# Computed interface of a nanobody on a bacterial response regulator receiver

The site described here centres on a phenylalanine that several parts of the binder reach at once. The target is a response regulator receiver from Bacteria, a type of domain that relays signals through phosphorylation. The binder is a nanobody (VHH) of 119 residues. Numbering is sequential along each chain.

Target sequence: MRKKEDKKRILIVDDDPAILDALRIVLEMEGYEVITLSSTDKIYKEVRSRKPSLILLDIWLPGGIDGTEVTRFIKAQEDLSHISVILISAVSNIRKMFKNSHADDFLAKPFDIDDVIEKANKYL

Starting nanobody: QVQLVESGGGLVQPGGSLRLSCAASGSSISSYLVGWYRQAPGEQRESVASMDQNGRTYYADSVKGRFTISRDNAKNTVALQMNSLKPEDTAVYYCHALGPEDGELVAYWGQGTQVTVSS

That phenylalanine is target F73. In the starting model it meets binder L33 from CDR1 and L98, P100 and L105 from CDR3. Target I43, Y44, I65 and V70 add nonpolar surface nearby, while D41, K42, K45, E69 and R72 bring charge. CDR2 reaches R72, A76 and H102.

All structures and outcomes here are computed: the verdicts reflect predicted interface quality, and no experiment stands behind them. Each mutant is compared with the incumbent, the best design so far.

## S50T, N54M, L98Y and G103N

In CDR2, S50 hydrogen-bonds to target R72 and N54 to the backbone of A76. In CDR3, L98 packs against E69, V70 and F73, while G103 pairs backbone to backbone with K45. With all four mutations, the modelled interaction gets far weaker, and the starting design remains the incumbent. T50 only grazes R72, M54 packs against A76 without the hydrogen bond, and Y98 adds I65; N103 keeps its pairing. Methionine cannot replace asparagine's polar contact, which may contribute to the loss.

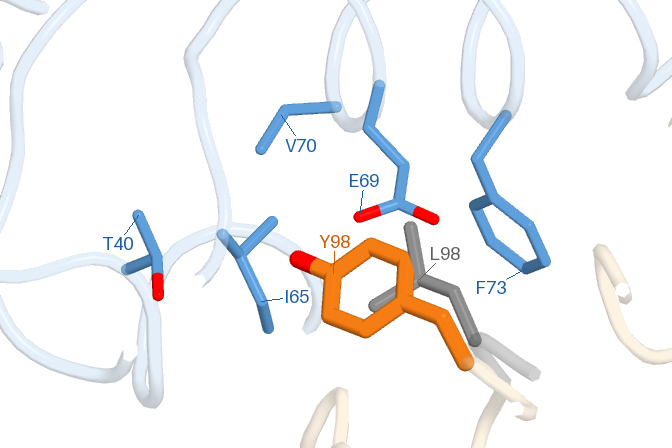
Close-up of L98Y near target I65, E69, V70 and F73, with the old side chain gray, the new one orange and target residues blue. In every panel, a dashed line is a polar contact in that particular model; the text goes by what most predictions agree on, which may be fewer bonds.

## D52N, Y58H, P100F and E104L

Two CDR2 residues change: D52, which packs against target A76, and Y58, which packs against R72 and H102. So do two in CDR3: P100, set against Y44 and F73, and E104, which forms a salt bridge with K42 despite lying near D41. The modelled interaction gets far weaker; the incumbent stays. The mutant has no reliable predicted placement, so its new contacts cannot be read. Leucine at 104 cannot form the salt bridge with K42, a plausible part of the problem.

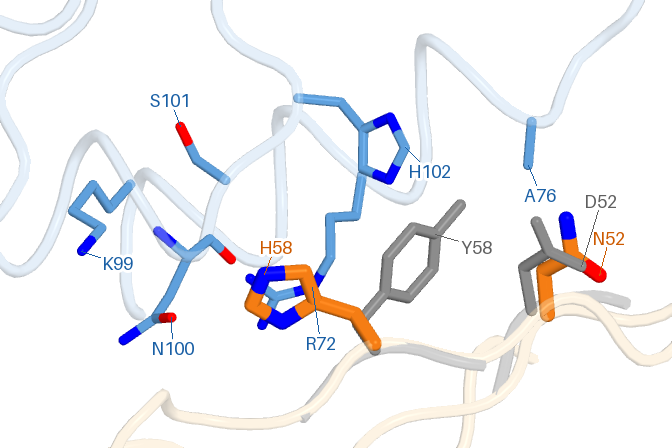
Close-up of Y58H and D52N, laid onto the earlier design's pose, near target R72, A76 and H102.

## L33Y, Q53F, L105P and A107S

L33 packs against target E69, R72 and F73, while Q53 makes only slight contact with F73, A76 and Q77. L105 packs against I43, V70 and F73 and shares a backbone pairing with D41; A107 rests on I65. Once these four residues are replaced, the modelled interaction becomes far weaker, leaving the incumbent in place. The model gives no dependable arrangement for the mutant. Proline is poorly suited to backbone hydrogen bonding, so P105 may upset the pairing with D41.

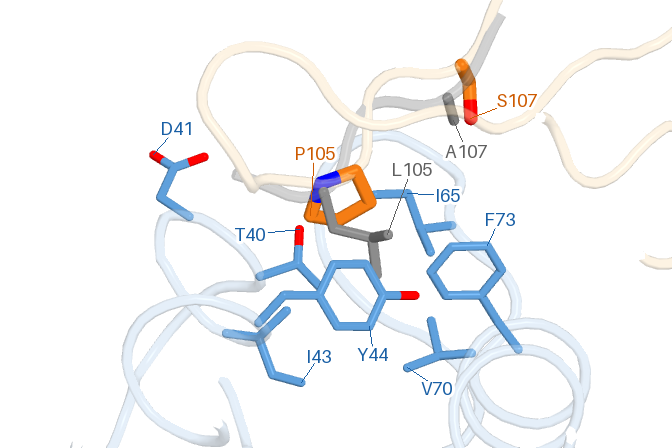
Close-up of L105P and A107S near target D41, I43, I65, V70 and F73.

## S50G, N54T, L98I and L105R

This mutant alters both CDR2 hydrogen-bonding residues, S50 (to target R72) and N54 (to the A76 backbone), along with L98 and L105, which pack around V70 and F73. Again the modelled interaction gets far weaker, and the incumbent is kept. No trustworthy pose emerges to show what the new residues touch. Arginine at 105 places a charge where leucine met mostly nonpolar side chains, a likely handicap, though the four mutations cannot be separated.

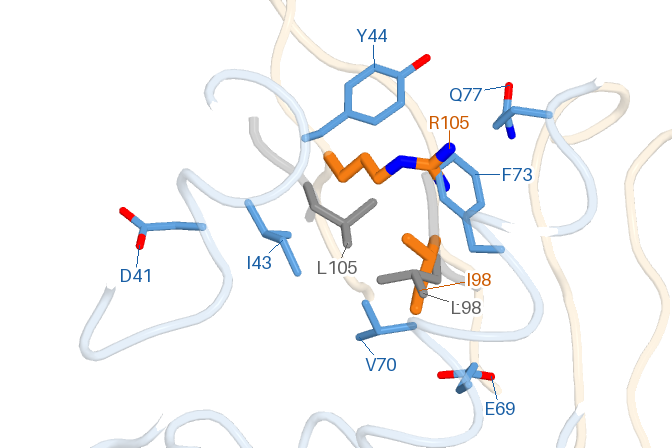
Close-up of L105R and L98I, laid onto the earlier design's pose, near target I43, Y44, E69, V70 and F73.

## L33F and L105M

Here the mutations fall on two leucines: L33, against target E69, R72 and F73, and L105, against I43, V70 and F73 with its backbone pairing to D41. The modelled interaction gets far weaker, so the incumbent does not change. F33 keeps all three contacts. M105 gains Y44 but loses V70 and the D41 pairing; elsewhere, N54 loses its bond to A76 while W109 gains one to the G64 backbone. The lost hydrogen bonds may matter, but the contacts do not account for so large a drop.

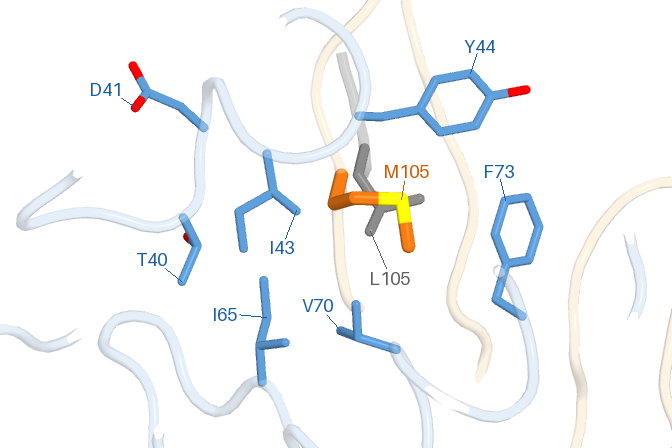
Close-up of L105M near target D41, I43, Y44, V70 and F73.

## S31A, S50A, D52E and L98M

S31 in CDR1 lightly touches target F73. S50 hydrogen-bonds to R72, D52 packs against A76, and L98 covers E69, V70 and F73. The modelled interaction gets weaker, and the incumbent holds. E52 and M98 extend their packing to R72 and I65 respectively, but A50 has no steady target contact. N54's bond to A76 and binder D61's salt bridge with target K99 also disappear. Alanine's side chain cannot hydrogen-bond to R72, which may be part of the cost.

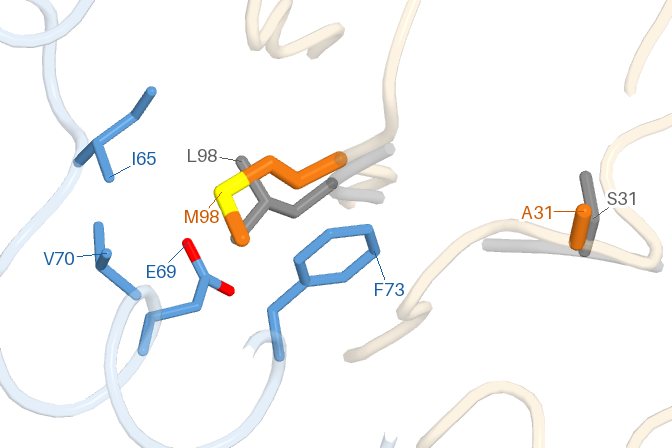
Close-up of L98M and S31A near target I65, E69, V70 and F73.

## Q53F, Y59Q, L98R and G99V

Q53 and Y59 in CDR2 make slight contacts, the former with target F73, A76 and Q77, the latter with N100. In CDR3, L98 packs against E69, V70 and F73, and G99 lightly touches F73. The result is a far weaker modelled interaction, with no change of incumbent. The mutant's pose is too uncertain to interpret. Although E69 is nearby, R98 also brings charge to nonpolar V70 and F73, which may be unfavourable.

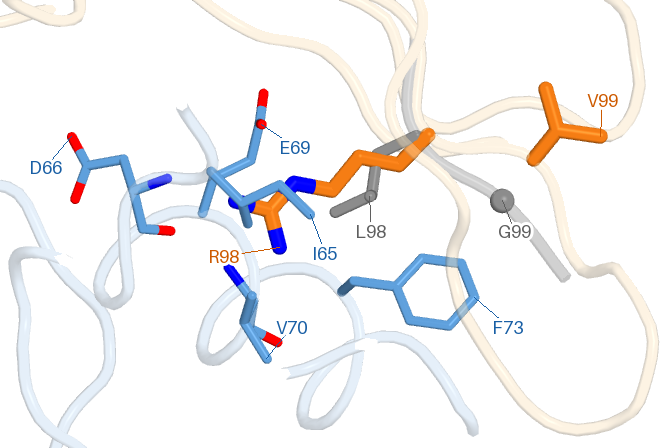
Close-up of L98R and G99V, laid onto the earlier design's pose, near target I65, E69, V70 and F73.

## Y58W and G99M

Y58 packs against target R72 and H102; G99 only brushes F73. With both replaced, the modelled interaction gets weaker, and the incumbent remains. W58 packs against R72 and N100 and hydrogen-bonds to the N100 backbone, but no longer packs against H102. M99 finds no steady contact. Binder K64 gains a hydrogen bond to N100, while D61 loses its salt bridge with K99. Tryptophan's greater bulk may disturb this edge of the interface.

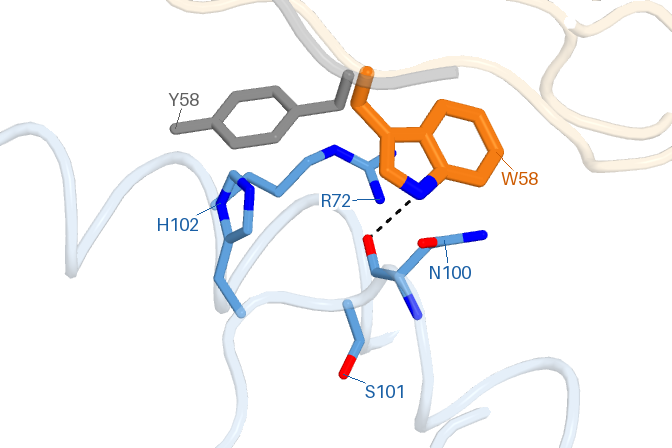
Close-up of Y58W near target R72, N100 and H102.

## N54Y, L98R, P100W and E104D

N54 hydrogen-bonds to the target A76 backbone, L98 packs against E69, V70 and F73, P100 meets Y44 and F73, and E104 bridges to K42. The modelled interaction gets far weaker; the incumbent survives. There is no credible placement from which to read new contacts. Two much larger aromatic side chains may be hard to fit, but the result does not single out any of the four mutations.

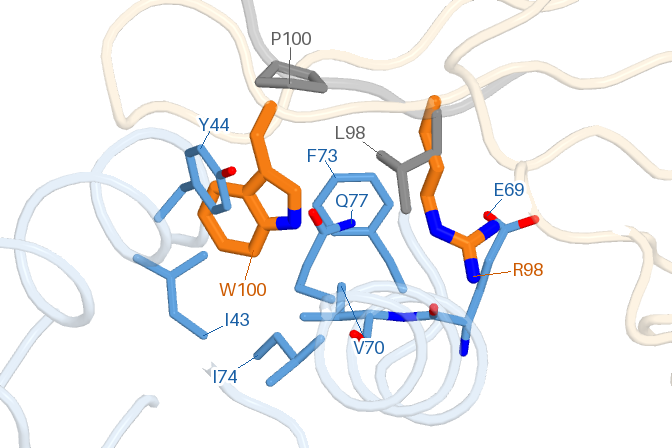
Close-up of L98R and P100W, laid onto the earlier design's pose, near target Y44, E69, V70 and F73.

## S50E, G99I, P100M and L105R

The residues replaced are S50, bonded to target R72; G99, lightly touching F73; P100, against Y44 and F73; and L105, packed on I43, V70 and F73 and paired with D41. The modelled interaction gets weaker, and the incumbent is retained. E50 forms a salt bridge with R72 but sits near like-charged E69, to which R105 forms another. M100 reaches R48 and Q77. L105's pairing, N54's bond and L33's packing on E69 and R72 are lost. New charge pairs apparently do not repay these losses.

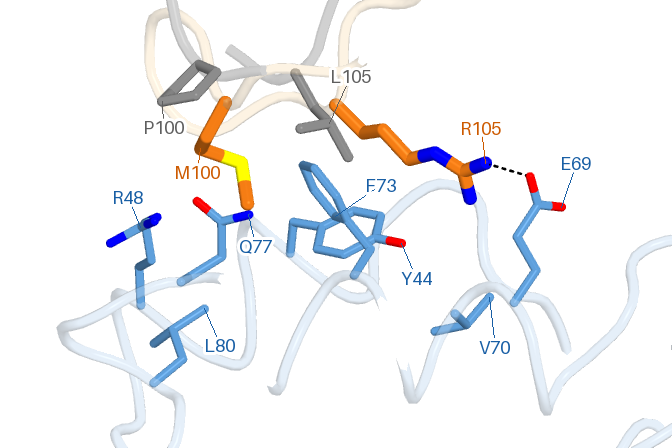
Close-up of L105R and P100M, with the old binder laid onto the new pose, near target Y44, R48, E69, F73 and Q77.

## H96R and G103K

H96 in CDR3 packs against and hydrogen-bonds to target E69, while G103 pairs with the K45 backbone. The modelled interaction is essentially unchanged, so the incumbent stays. R96 forms a salt bridge with E69 and hydrogen-bonds to the G64 backbone; K103 preserves the pairing. L98 gains I65, Y37 loses its packing on E69, and D61 exchanges target K99 for K96. Arginine's charge suits E69, but the gains and losses appear to balance.

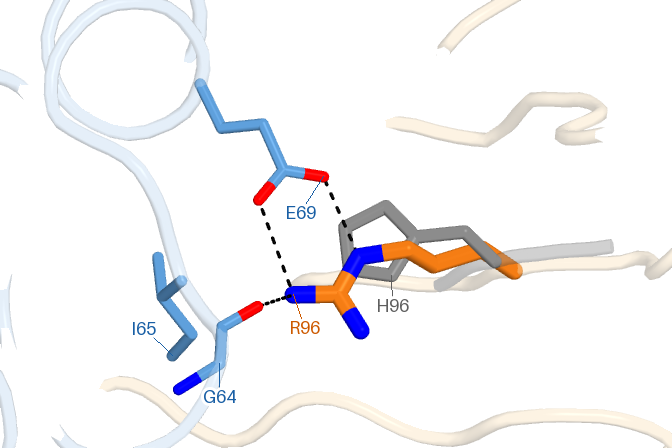
Close-up of H96R near target G64, I65 and E69.

## Q53M, Y58Q, L98I and G99F

Q53 makes slight contact with target F73, A76 and Q77, Y58 packs on R72 and H102, L98 covers E69, V70 and F73, and G99 grazes F73. The modelled interaction stays about level, and the incumbent is not replaced. M53 now packs against F73 and A76, Q58 moves to N100, and I98 contacts I65 and E69 but gives up V70 and F73. L105 gains Y44 as L33 loses E69. Methionine's nonpolar contact with F73 may offset losses elsewhere.

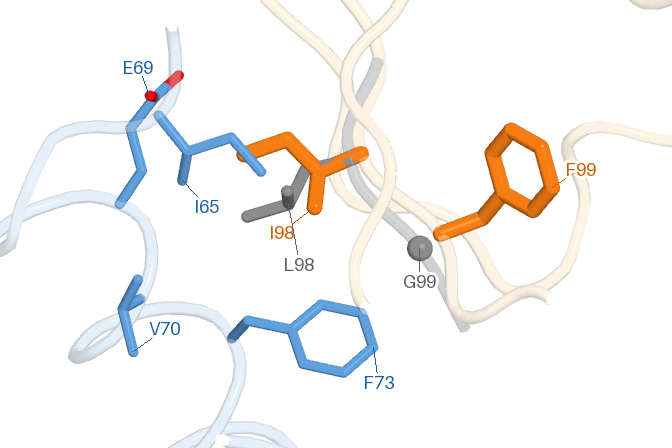
Close-up of L98I and G99F near target I65, E69, V70 and F73.

## Q53E and Y58A

Both mutations lie in CDR2: Q53 lightly touches target F73, A76 and Q77, and Y58 packs on R72 and H102. The modelled interaction gets stronger, making this mutant the new incumbent. E53 and A58 themselves make only slight contacts. Nearby, the Y59 backbone bonds to N100, L98 gains I65 and L105 gains Y44, although L105 loses its D41 pairing, L33 loses F73 and Y37 loses packing on E69. The smaller side chain at 58 may let its neighbours settle better.

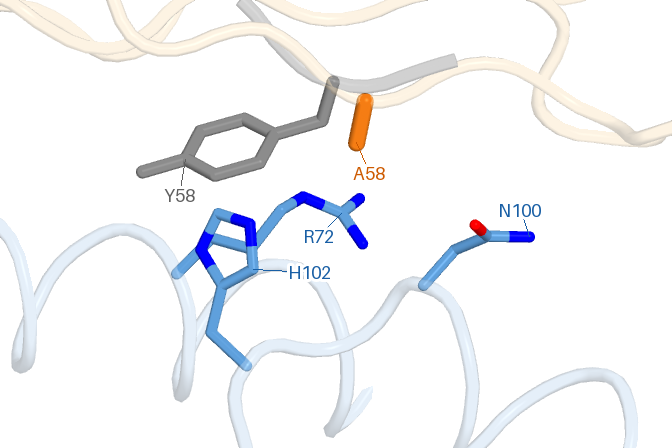
Close-up of Y58A near target R72, N100 and H102.

## L33I, D52E, A58L and P100L

Working from the new incumbent, this mutant changes L33, against target E69 and R72; D52, against A76; A58, lightly touching R72, N100 and H102; and P100, against Y44 and F73. The modelled interaction gets weaker, and the incumbent stands. I33 regains F73, L58 packs on R72 and N100, and L100 keeps P100's contacts. E52 barely reaches its neighbours, while N54's bond to A76, R56's packing on H102 and Y59's bond to N100 vanish. Added bulk at 58 may contribute.

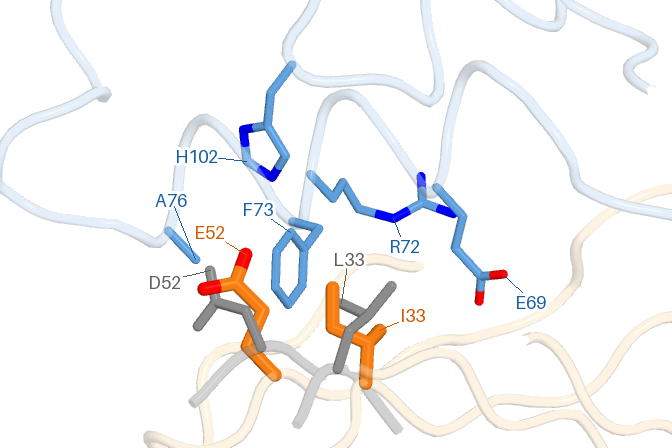
Close-up of L33I and D52E near target E69, R72, F73, A76 and H102.

## T57K, G99L, P100D and L105F

T57 makes slight contact with target H102 and G99 with F73, whereas P100 and L105 both pack against Y44 and F73. The modelled interaction gets far weaker, and the incumbent is unchanged. No reliable pose shows where the replacements go. Aspartate at 100 would set a charge against two aromatic residues, a plausible penalty, though it arrives with three other mutations.

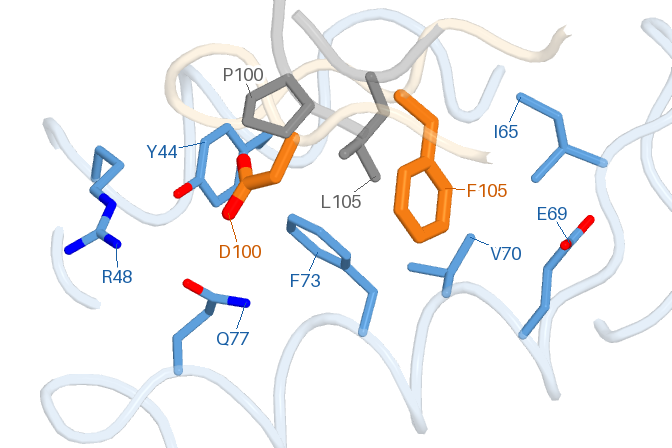
Close-up of L105F and P100D, laid onto the earlier design's pose, near target Y44, I65, V70 and F73.

## E53M, P100L, E104D and A107L

E53 barely touches target A76 and Q77, P100 packs against Y44 and F73, E104 packs on K45 near like-charged D41, and A107 rests on I65. The modelled interaction gets stronger, and this mutant becomes the incumbent. M53 packs on F73, L100 and L107 keep their predecessors' contacts, and D104 forms salt bridges with K42 and K45. L33 regains F73, Y37 regains E69, and the D102 backbone bonds to K45, while L105 loses Y44. An acid beside two lysines is a likely contributor.

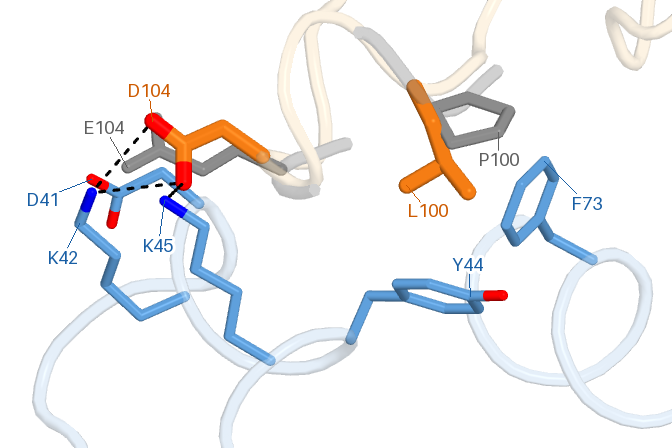
Close-up of E104D and P100L near target D41, K42, Y44, K45 and F73.

## S31G, R56E, E101D and L107E

S31 lightly touches target F73, R56 packs on and hydrogen-bonds to H102, E101 has no steady target contact, and L107 packs on I65. The modelled interaction gets stronger, and the incumbent role passes to this mutant. The E56 backbone now bonds to R72, E107 still packs on I65, and L105 gains I65. G31 keeps its light touch, and D101 remains without steady contact. Since L33 loses F73, Y37 loses packing on E69 and H96 loses its bond to E69, the contacts do not explain the gain.

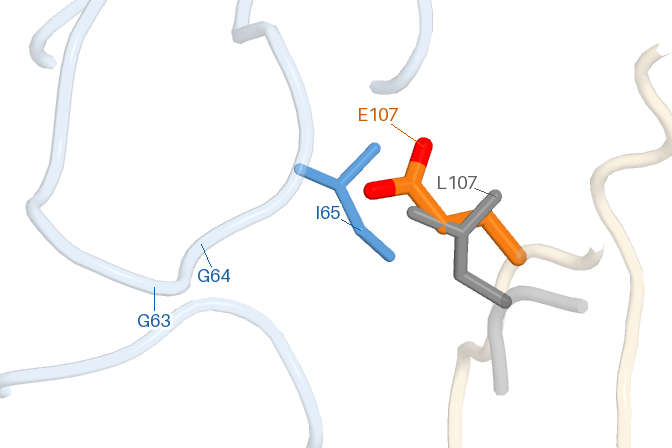
Close-up of L107E near target G63, G64 and I65.

## L100M, D104W, L105W and E107M

L100 packs on target Y44 and F73, and D104 bridges to K42 and K45. L105 packs on I43, I65, V70 and F73 while pairing with D41, and E107 rests on I65. The modelled interaction gets far weaker, so the incumbent is kept. M100 and M107 retain their contacts, but W104 barely touches D41. W105 bonds to the T40 backbone and loses I43 and the D41 pairing; H96 regains its bond to E69, while D102 loses K45. Tryptophan at 104 cannot replace aspartate's salt bridges, which may explain part of the fall.

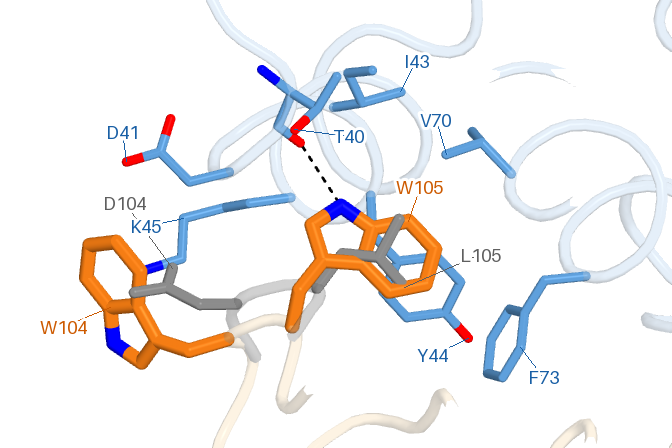
Close-up of L105W and D104W near target T40, D41, I43, K42's neighbour Y44, K45, V70 and F73.

## The best design

The best design overall is the mutant that introduced S31G, R56E, E101D and L107E. Relative to the start, it carries S31G, Q53M, R56E, Y58A, P100L, E101D, E104D and A107E, and its modelled interaction is far stronger.

Final nanobody: QVQLVESGGGLVQPGGSLRLSCAASGSSISGYLVGWYRQAPGEQRESVASMDMNGETAYADSVKGRFTISRDNAKNTVALQMNSLKPEDTAVYYCHALGLDDGDLVEYWGQGTQVTVSS

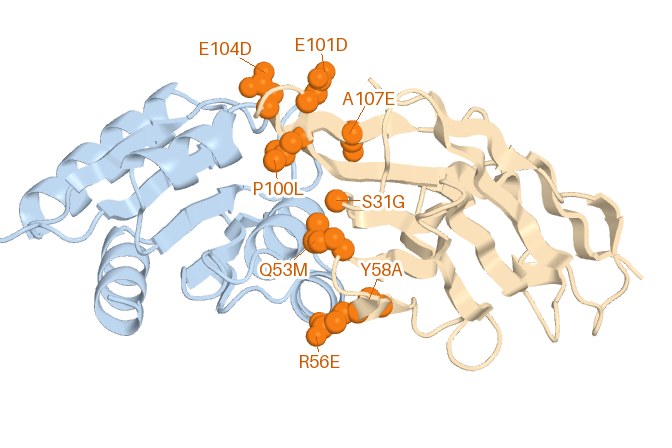
The whole final complex, with the target pale blue, the binder pale orange and the side chains that differ from the start shown as orange spheres.

## What this target wants from a binder

The predictions favor a nonpolar CDR3 centre around target F73. Leucine at binder 105 is the clearest preference: proline, arginine, methionine, phenylalanine and tryptophan all accompany weaker predictions, though never as lone mutations. Leucine also serves well at 98, where isoleucine has mixed results and both arginine mutants fare far worse. At 100, leucine appears in the best design but also in a weaker mutant, so its value depends on its surroundings.

Near target K42 and K45, an acid at 104 is favored, with aspartate present in the best design; leucine and tryptophan there coincide with large losses. In CDR2, keeping S50 and N54 preserves polar contacts with R72 and the A76 backbone, and every mutant that changes either is predicted weaker. Methionine at 53 offers nonpolar contact with F73 and A76, while small alanine at 58 looks safer than tryptophan or leucine.

The predictions advise against placing charge beside F73 or adding bulk at 58. They leave the separate effects of G31, E56, D101 and E107 unresolved, because those mutations arrived together.